The starting design is an antibody Fv modelled against a secretion system C-terminal sorting domain-containing protein from Bacteroidota. Its heavy chain lies across the target's strands, and both chains meet around an adjoining loop.

Target sequence: MINIKNKEAEVCSLMVVDMNGRVCYETHLQPFDDLTLDISTLFRGIYTLIFKTTNTKLVQQIVKFW

Starting design: VH: QVQLVQSGAEVKKPGSSVKVSCKASGGDFSYDFTSWVRQAPGQGLEWMGGIIAVNGVANYAQKFQGRVTITADESTSTAYMELSSLRSEDTAVYYCARSDFESGITQAAYWGRGTLVTVSS VL: DIQMTQSPSTLSASVGDRVTITCRASEGIDDYLAWYQQKPGKAPKLLIYKASNLLSGVPSRFSGSRSGTEFTLTISSLQPDDFATYYCQQISPYGVTFGGGTKVEIK

Co-folded model of the target and the binder:
């Protein structure tokens, strides 16, 4: 389980991308909203989280050990 | 409008290395998936590996693990593929390709024109 | 790695024919399959992504479908511009592979 907060005053898109370029999950977060992301169905590995609004792009790397 | 411009053709001797560049304009170089695909004369397409530039983590097809290095330079919007210990079987056209995540396109939506690498003694 | 068996390897057809090309995955890949068209001397061109989504600008005579691990590209009425080689590509957590290709030739 991973907790994600949209700290922006805009709707944020979220994508989770694996190391092969596969988009494993995609959603949108309302301004200032929280999400608990369930990663239990993902394979072990490194994932890139991409957060985007009209004016900002942020990236976070996550590692799933099991 | 995304464009991918690849470096020019190369002739290499066996045992050497080649580094092919792929300069992007337009689109979202840092956040899209850039991949490398090769095609030997008269043969099919072969995926070599790929990278998301912003985190710098590359992944490789098992066949090329240990011989290929894929890197990206965000400041120049350029991806690189380096293949070492070249053999005649590595003679091929090398393509770079890119996804378009903003449009929801997870596979390679944009392609370079290819770089011919010839390995001969 | 997941094996992609693409058939037929060569297909002879006439303008106006309905053409069907098949790729079978050795294991489940959900809908992470794409179809590409390639003409001699040119880079591949994406037609269909995620099994059935037609890329903008691709003619509506192209369609993709899935039944389990079997994926089909259909050209409903073949046009002169459609004589080319077609490749499927899968993406799975285990890797990325292309099918062997299908050359569509004029009969």
């Amino acid at each position: 389980m991973i907790n994600i907060k949209n700290k922006e005053a805009e709707v944020c898109s979220l994508m989770v991308v694996d190391m092969n370029g596969r988009v494993c999950y995609e959603t949108h977060l309302q301004p200032f909203d929280d999400l608990t992301l369930d990663i239990s169905t993902l394979f072990r590995g490194i994932y890139t989280l991409i957060f985007k609004t009209t004016n900002t792009k942020l990236v976070q790397q996550i590692v799933k050990f099991w | 409008q995304v464009q991918l411009v690849q470096s020019g053709a190369e002739v290499k001797k066996p045992g050497s290395s080649v580094k092919v560049s792929c300069k992007a304009s337009g689109g979202d170089f840092s956040y899209d998936f850039t991949s490398w695909v090769r095609q030997a004369p008269g043969q099919g397409l072969e995926w070599m590996g790929g990278i998301i530039a912003v985190n710098g983590v590359a992944n490789y097809a098992q066949k090329f693990q240990g011989r290929v290095t894929i890197t990206a330079d965000e400041s120049t919007s350029t991806a690189y593929m380096e293949l070492s210990s070249l053999r005649s079987e590595d003679t091929a056209v090398y393509y770079c390709a890119r996804s378009d995540f903003e449009s929801g396109i997870t596979q390679a939506a944009y392609w370079g024109r290819g770089t011919l690498v010839t390995v001969s003694s | 790695d997941i094996q992609m068996t693409q058939s037929p390897s060569t297909l002879s057809a006439s303008v106006g024919d309905r053409v069907t090309i098949t790729c079978r995955a050795s294991e489940g890949i959900d809908d992470y399959l794409a179809w590409y068209q390639q003409k001699p001397g040119k880079a591949p061109k994406l037609l269909i992504y995620k099994a059935s989504n037609l890329l903008s600008g691709v003619p509506s005579r192209f369609s993709g479908s899935r039944s389990g691990t079997e994926f089909t590209l259909t050209i409903s009425s073949l046009q002169p511009d459609d004589f080319a080689t077609y490749y499927c590509q899968q993406i799975s957590p285990y890797g990325v592979t292309f099918g062997g290709g299908t050359k569509v030739e004029i009969k």

Numbering is sequential along each chain. On the strands, heavy-chain Y31, I52, V54 and F101 cover a hydrophobic patch that includes target M15, V17, I50 and V59, while heavy-chain D28 and E102 pair with nearby lysines. The target loop from D18 to V23 is held by residues including heavy-chain F33 and N59 and light-chain Y32 and S92.

Every gain, loss or lack of effect described here, like every structure, comes from computation rather than measurement. Each round alters the best design so far, called the template.

## Round 1

Heavy-chain Y31S+V57S replaces a tyrosine lying against target I50, K57 and V59 and a valine that grazes target M19, I46 and Q61. Predicted binding is unchanged, so the template stays. Heavy-chain S31 keeps the I50 contact and hydrogen-bonds to K57, which may offset the lost ring.

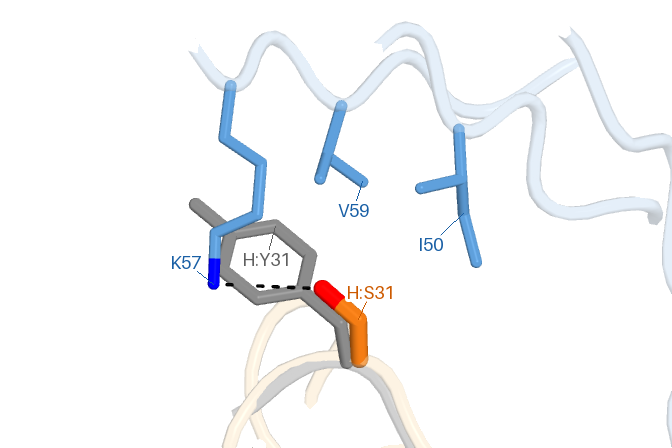
Heavy-chain Y31S beside target I50, K57 and V59, with the old side chain gray, the new one orange and target residues blue. Only one of the repeated predictions is pictured each time, with dashes for its possible hydrogen bonds; the text counts only contacts that most of the models share.

## Round 2

Heavy-chain F101Y + light-chain Y32F adds one hydroxyl and removes another. The phenylalanine covers target M15, V17 and V23; the tyrosine meets target R22 and hydrogen-bonds to the V23 backbone. No real shift in affinity is expected, and the pair is dropped. Both rings stay packed, and a new bond from heavy-chain Y101 to the target G21 backbone may balance the one lost.

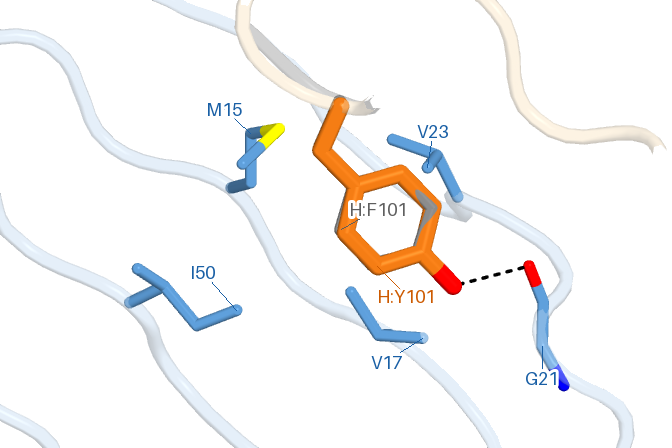
Heavy-chain F101Y among target M15, V17, G21, V23 and I50.

## Round 3

In heavy-chain I52L + light-chain L55Q, only the isoleucine starts with steady contacts, at target V17 and T48. The pair is expected to enhance affinity and becomes the template. Heavy-chain L52 retains just T48, and light-chain Q55 stays off the interface, so the contacts do not explain the gain.

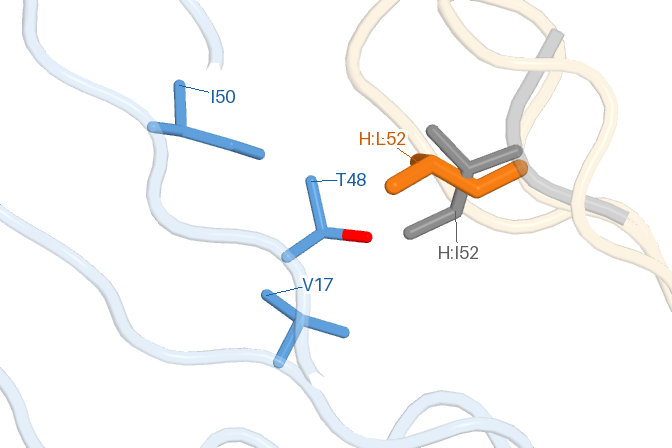
Heavy-chain I52L near target V17, T48 and I50.

## Round 4

Heavy-chain N55Q+T106S accompanies light-chain I91A+G95S. In that order, the old residues hydrogen-bond to target T48, rest on V23, rest on R22 and brush N20. Predicted binding holds level, and the template stands. Heavy-chain Q55 trades its bond for packing on T48, heavy-chain S106 bonds to the V23 backbone, and the light-chain contacts persist. These modest exchanges appear tolerable together.

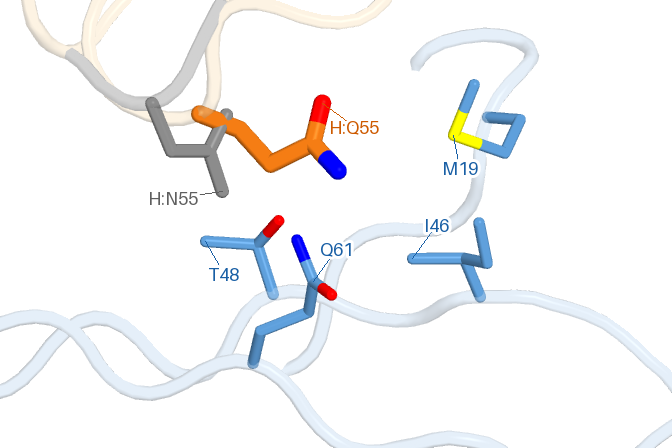
Heavy-chain N55Q with target M19, I46, T48 and Q61.

## Round 5

Heavy-chain Y31F+A108P alters a tyrosine now resting on target K57 and V59 and an alanine with no steady contact. Predicted binding is improved, and both changes carry forward.

Heavy-chain F31 and F101 both reach target I50, and heavy-chain T106 gains hydrogen bonds to the target backbone at G21 and V23. A ring without a hydroxyl may suit this hydrophobic patch, and proline may steady the third heavy-chain loop, but their contributions cannot be separated.

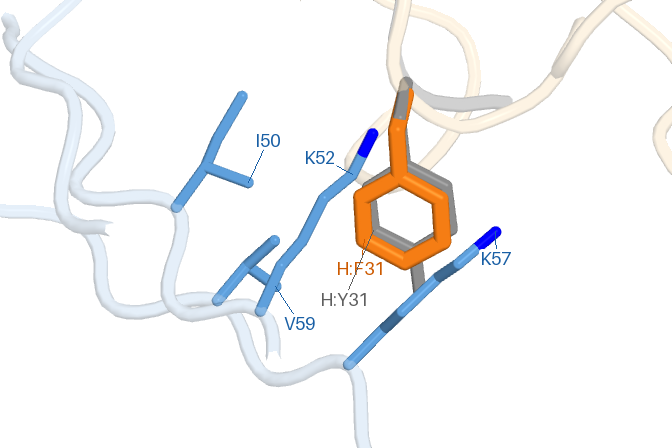
Heavy-chain Y31F beside target I50, K52, K57 and V59.

## Round 6

Heavy-chain F33I+T106S changes a ring spanning target M19, N20 and G21 and the threonine bonded to target G21 and V23. Predicted binding is greatly reduced, and the pair is discarded. Each new residue holds only G21. Since T106S was tolerated in round 4, the likelier cause is that branched isoleucine cannot cover the loop as a flat ring does.

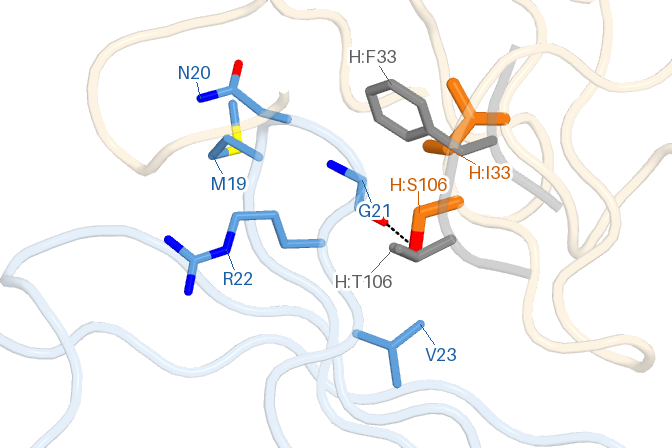
Heavy-chain F33I+T106S along target M19 to V23.

## Round 7

Heavy-chain E102D+I105T joins light-chain I91T+Y94K. The heavy-chain pair has only a faint contact with target K52, while the light-chain residues lie on target R22 and F43, respectively. The set is expected to reduce affinity and is not kept.

Heavy-chain D102 forms a salt bridge with K52 and light-chain T91 adds target N20, but light-chain K94 leaves F43 and heavy-chain T106 loses its backbone bonds. The lost aromatic packing and bonds may outweigh the gains.

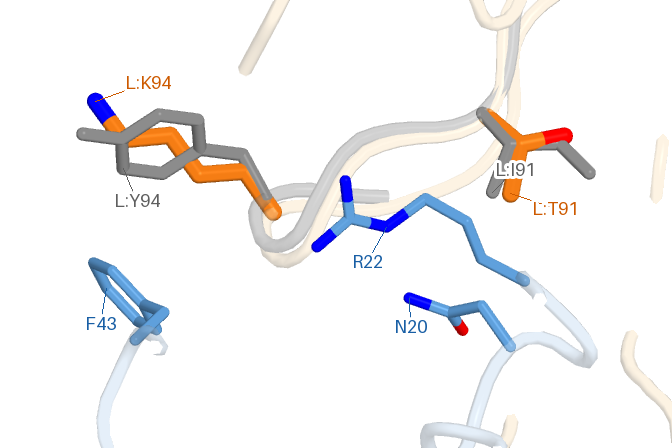
Light-chain I91T+Y94K near target N20, R22 and F43.

## Round 8

Heavy-chain E102D + light-chain P93G shortens the glutamate near target K52 and removes a proline resting on target R22 and F43. The predicted effect is neutral, leaving the template in place. The aspartate pairs with target K52 and K57, perhaps compensating for a glycine that only skims the surface.

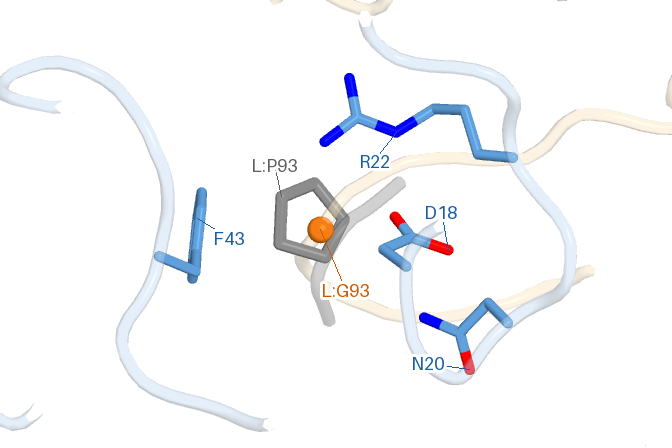
Light-chain P93G with target D18, N20, R22 and F43.

## Round 9

Light-chain I91T+G95P replaces an isoleucine against target R22 and a glycine grazing target N20. Expected affinity falls sharply, and neither is retained. Light-chain T91 gives up R22 for a backbone bond to N20, while heavy-chain D28, F31 and F33 lose target K57, V59 and M19, respectively. Proline's restricted backbone may reshape the light-chain loop and shift the whole Fv, though the threonine could contribute.

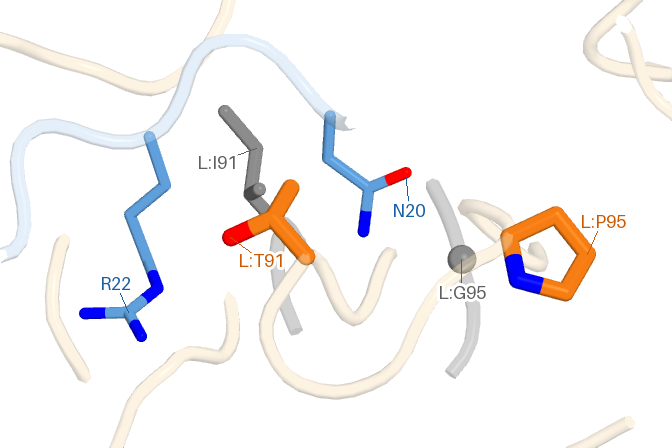
Light-chain I91T+G95P beside target N20 and R22.

## Round 10

Heavy-chain F101L+E102D with light-chain P93G+Y94R extends round 8 by replacing two rings, the phenylalanine on target M15, V17, V23 and I50 and the tyrosine on target F43. Predicted binding is reduced, so the template remains.

The aspartate again pairs with both lysines and light-chain R94 still meets F43, but heavy-chain L101 reaches only M15. Poorer coverage of the hydrophobic patch is a plausible cause, although light-chain S92 also loses its bond to target N20.

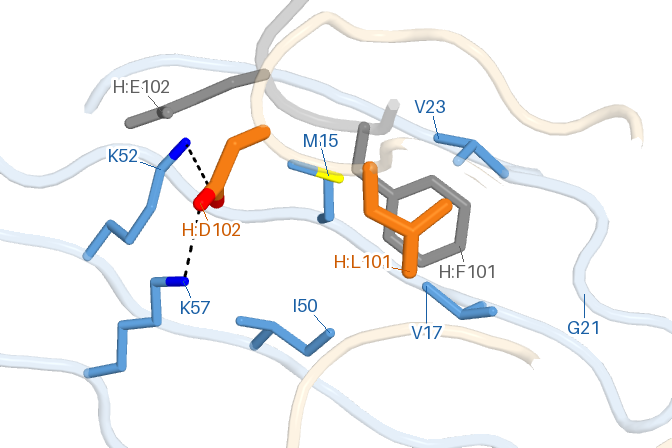
Heavy-chain F101L+E102D among target M15, V17, V23, I50, K52 and K57.

## Round 11

Heavy-chain N55T+N59I+E102D comes with light-chain V96G. The asparagines hydrogen-bond to target T48 and N20, respectively, and the second also touches M19; the glutamate grazes target K52 and the valine rests on N20. The set is expected to reduce affinity greatly and is dropped. No reliable bound arrangement emerges, so contacts cannot explain the result, though removing two partners of N20 at once is a reasonable suspect.

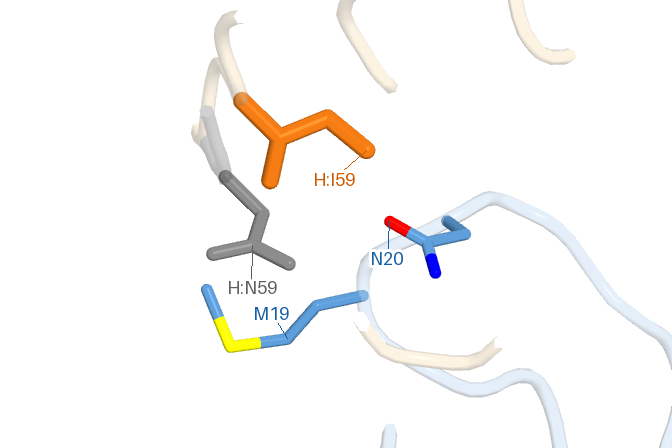
Heavy-chain N59I with target M19 and N20.

## Round 12

Heavy-chain F31V+F33Q is combined with light-chain Y32W+V96Q. The phenylalanines cover target I50, K57, V59 and M19 to G21, while the light-chain pair holds target R22, V23 and N20. Predicted binding drops steeply, and the template is kept. Again the Fv cannot be placed with confidence. Changing three residues around one target loop may simply disrupt too much of the fit.

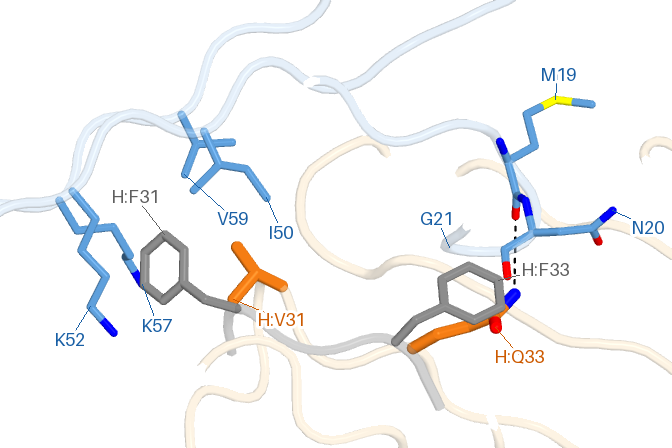
Heavy-chain F31V+F33Q near target M19 to G21, I50, K57 and V59.

## Round 13

Heavy-chain S99I+E102D changes a serine with no steady contact and the glutamate at the edge of target K52. Predicted binding is essentially unchanged, and the pair is set aside. The isoleucine and heavy-chain F101 settle against target G21, and the aspartate bridges target K52 and K57. Heavy-chain T106, however, releases the target loop, which may cancel these gains.

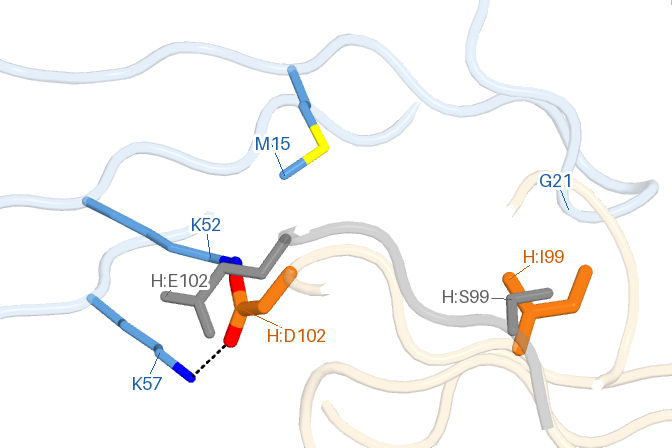
Heavy-chain S99I+E102D with target M15, G21, K52 and K57.

## Round 14

Heavy-chain A58T+S99I+E102D with light-chain P93G merges rounds 8 and 13 and also replaces an alanine that lacks steady contact. Of the old residues, only the proline packs firmly, on target R22 and F43. The combination is expected to enhance affinity and becomes the template.

Heavy-chain D102 bridges target K52 and K57, while the other new residues touch only lightly, heavy-chain T58 at target M19. As before, heavy-chain F101 gains target G21 and T106 lets go. Since the contacts resemble those of the neutral rounds, the gain could come from the threonine or from the changes acting together.

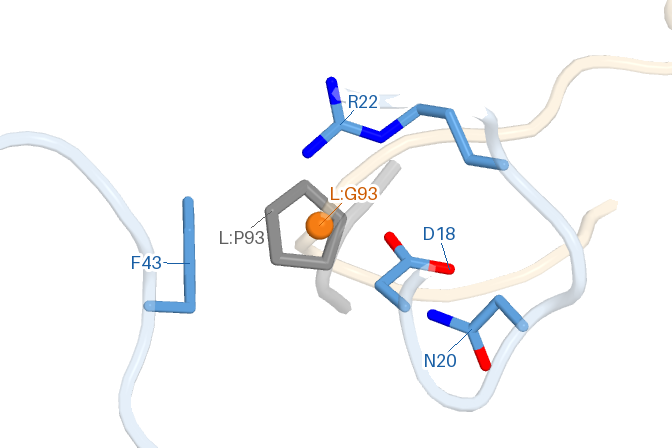
Light-chain P93G beside target D18, N20, R22 and F43.

## Round 15

Heavy-chain F33S + light-chain G95Y removes the ring over target M19 to G21 and puts one where glycine brushes target N20. A large loss of affinity is predicted, and neither change is adopted. The serine scarcely reaches the loop, and the backbone bond from light-chain S92 to N20 gives way to bonds from light-chain G93 and Y94. Both lost packing and crowding may contribute.

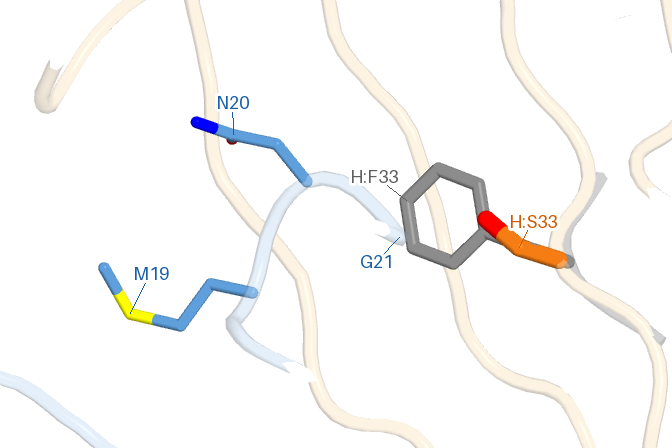
Heavy-chain F33S beside target M19, N20 and G21.

## Round 16

Heavy-chain F31I+F33L substitutes aliphatic side chains for the rings on target K57 and V59 and on target M19 to G21. Predicted binding is much reduced, so the template stays. Heavy-chain I31 still packs, on target I50 and K57, but heavy-chain L33 only skims the loop and F101 loses target G21 and V23. Because position 31 accepted serine in round 1, the likelier problem is position 33, where hydrophobicity alone seems insufficient.

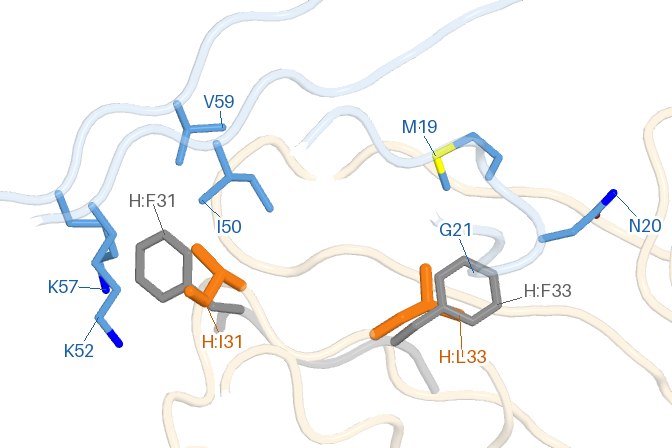
Heavy-chain F31I+F33L with target M19 to G21, I50, K57 and V59.

## Round 17

Heavy-chain V54G + light-chain G95L removes a side chain from target V59 and enlarges the glycine grazing target N20. The pair is expected to reduce affinity substantially and is discarded. Heavy-chain G54 hardly reaches V59, light-chain Y32 and S92 lose their hydrogen bonds, and light-chain Y94 leaves target F43. This disturbance suggests little room for leucine, though the missing valine may also matter.

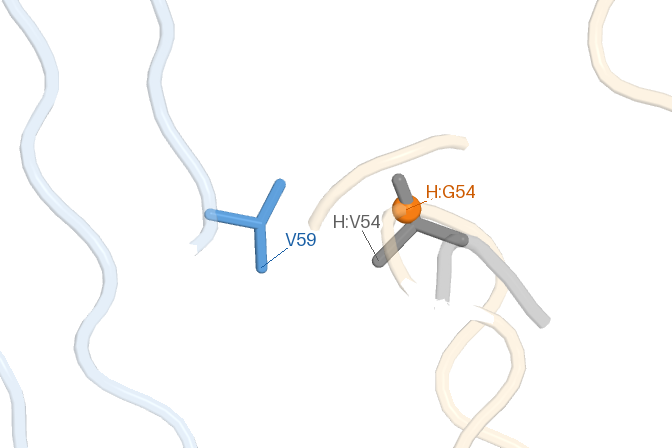
Heavy-chain V54G beside target V59.

## Round 18

Heavy-chain F33Q+N55S+F101Y joins light-chain V96M. The old residues, in order, cover target M19 to G21, hydrogen-bond to T48, span the hydrophobic patch and rest on N20. Predicted binding is strongly reduced, and the set is not kept.

Heavy-chain Q33 holds only G21, heavy-chain S55 turns to target Q61, and light-chain M96 loosens from N20. Heavy-chain Y101 bonds to the G21 backbone as in neutral round 2, so suspicion falls on the other changes, especially the lost ring.

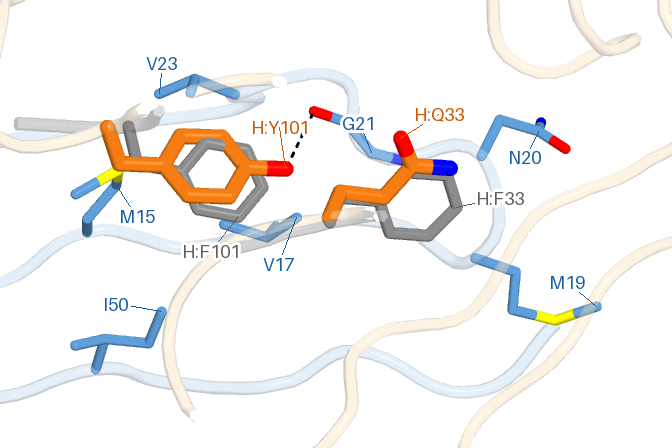
Heavy-chain F33Q+F101Y among target M15, V17, M19 to G21, V23 and I50.

## The final design and what the target favors

The best design is the template from round 14: VH: QVQLVQSGAEVKKPGSSVKVSCKASGGDFSFDFTSWVRQAPGQGLEWMGGILAVNGVTNYAQKFQGRVTITADESTSTAYMELSSLRSEDTAVYYCARIDFDSGITQPAYWGRGTLVTVSS VL: DIQMTQSPSTLSASVGDRVTITCRASEGIDDYLAWYQQKPGKAPKLLIYKASNLQSGVPSRFSGSRSGTEFTLTISSLQPDDFATYYCQQISGYGVTFGGGTKVEIK

It carries heavy-chain Y31F+I52L+A58T+S99I+E102D+A108P and light-chain L55Q+P93G. Its interface is modelled with confidence, and predicted binding is greatly improved over the start.

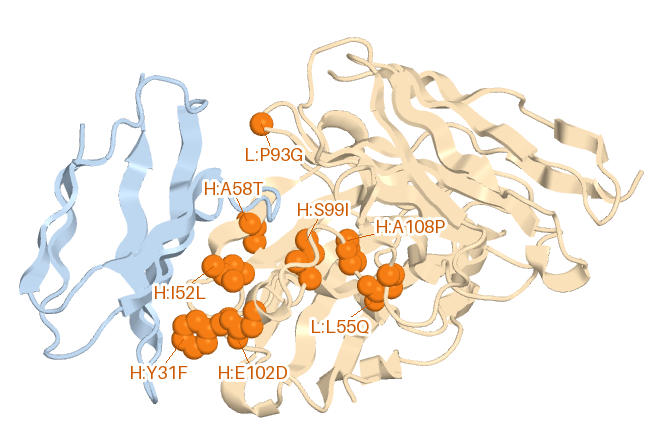
The final complex, with the target pale blue, the binder pale orange and side chains that differ from the start as orange spheres.

The predictions favor two central aromatic rings. Heavy-chain F33 covers target M19 to G21, and every design replacing it fares far worse, although always with other changes present. Heavy-chain position 101 covers the hydrophobic patch with phenylalanine or tyrosine, whereas leucine reaches little of it. Around them, the favored design sets heavy-chain F31, L52 and V54 on the strands and offers acidic heavy-chain D28 and D102 to the target lysines, though extra salt bridges do not guarantee a predicted gain.

The models also favor keeping the partners of target N20: heavy-chain N59, light-chain V96 and the backbone of light-chain S92. Aromatic residues at light-chain positions 32 and 94 suit target R22 and F43. Light-chain position 95 appears to need glycine or a small residue such as serine. The changes to avoid are proline or bulk there, loss of either central ring, and removal of several partners of the target loop at once.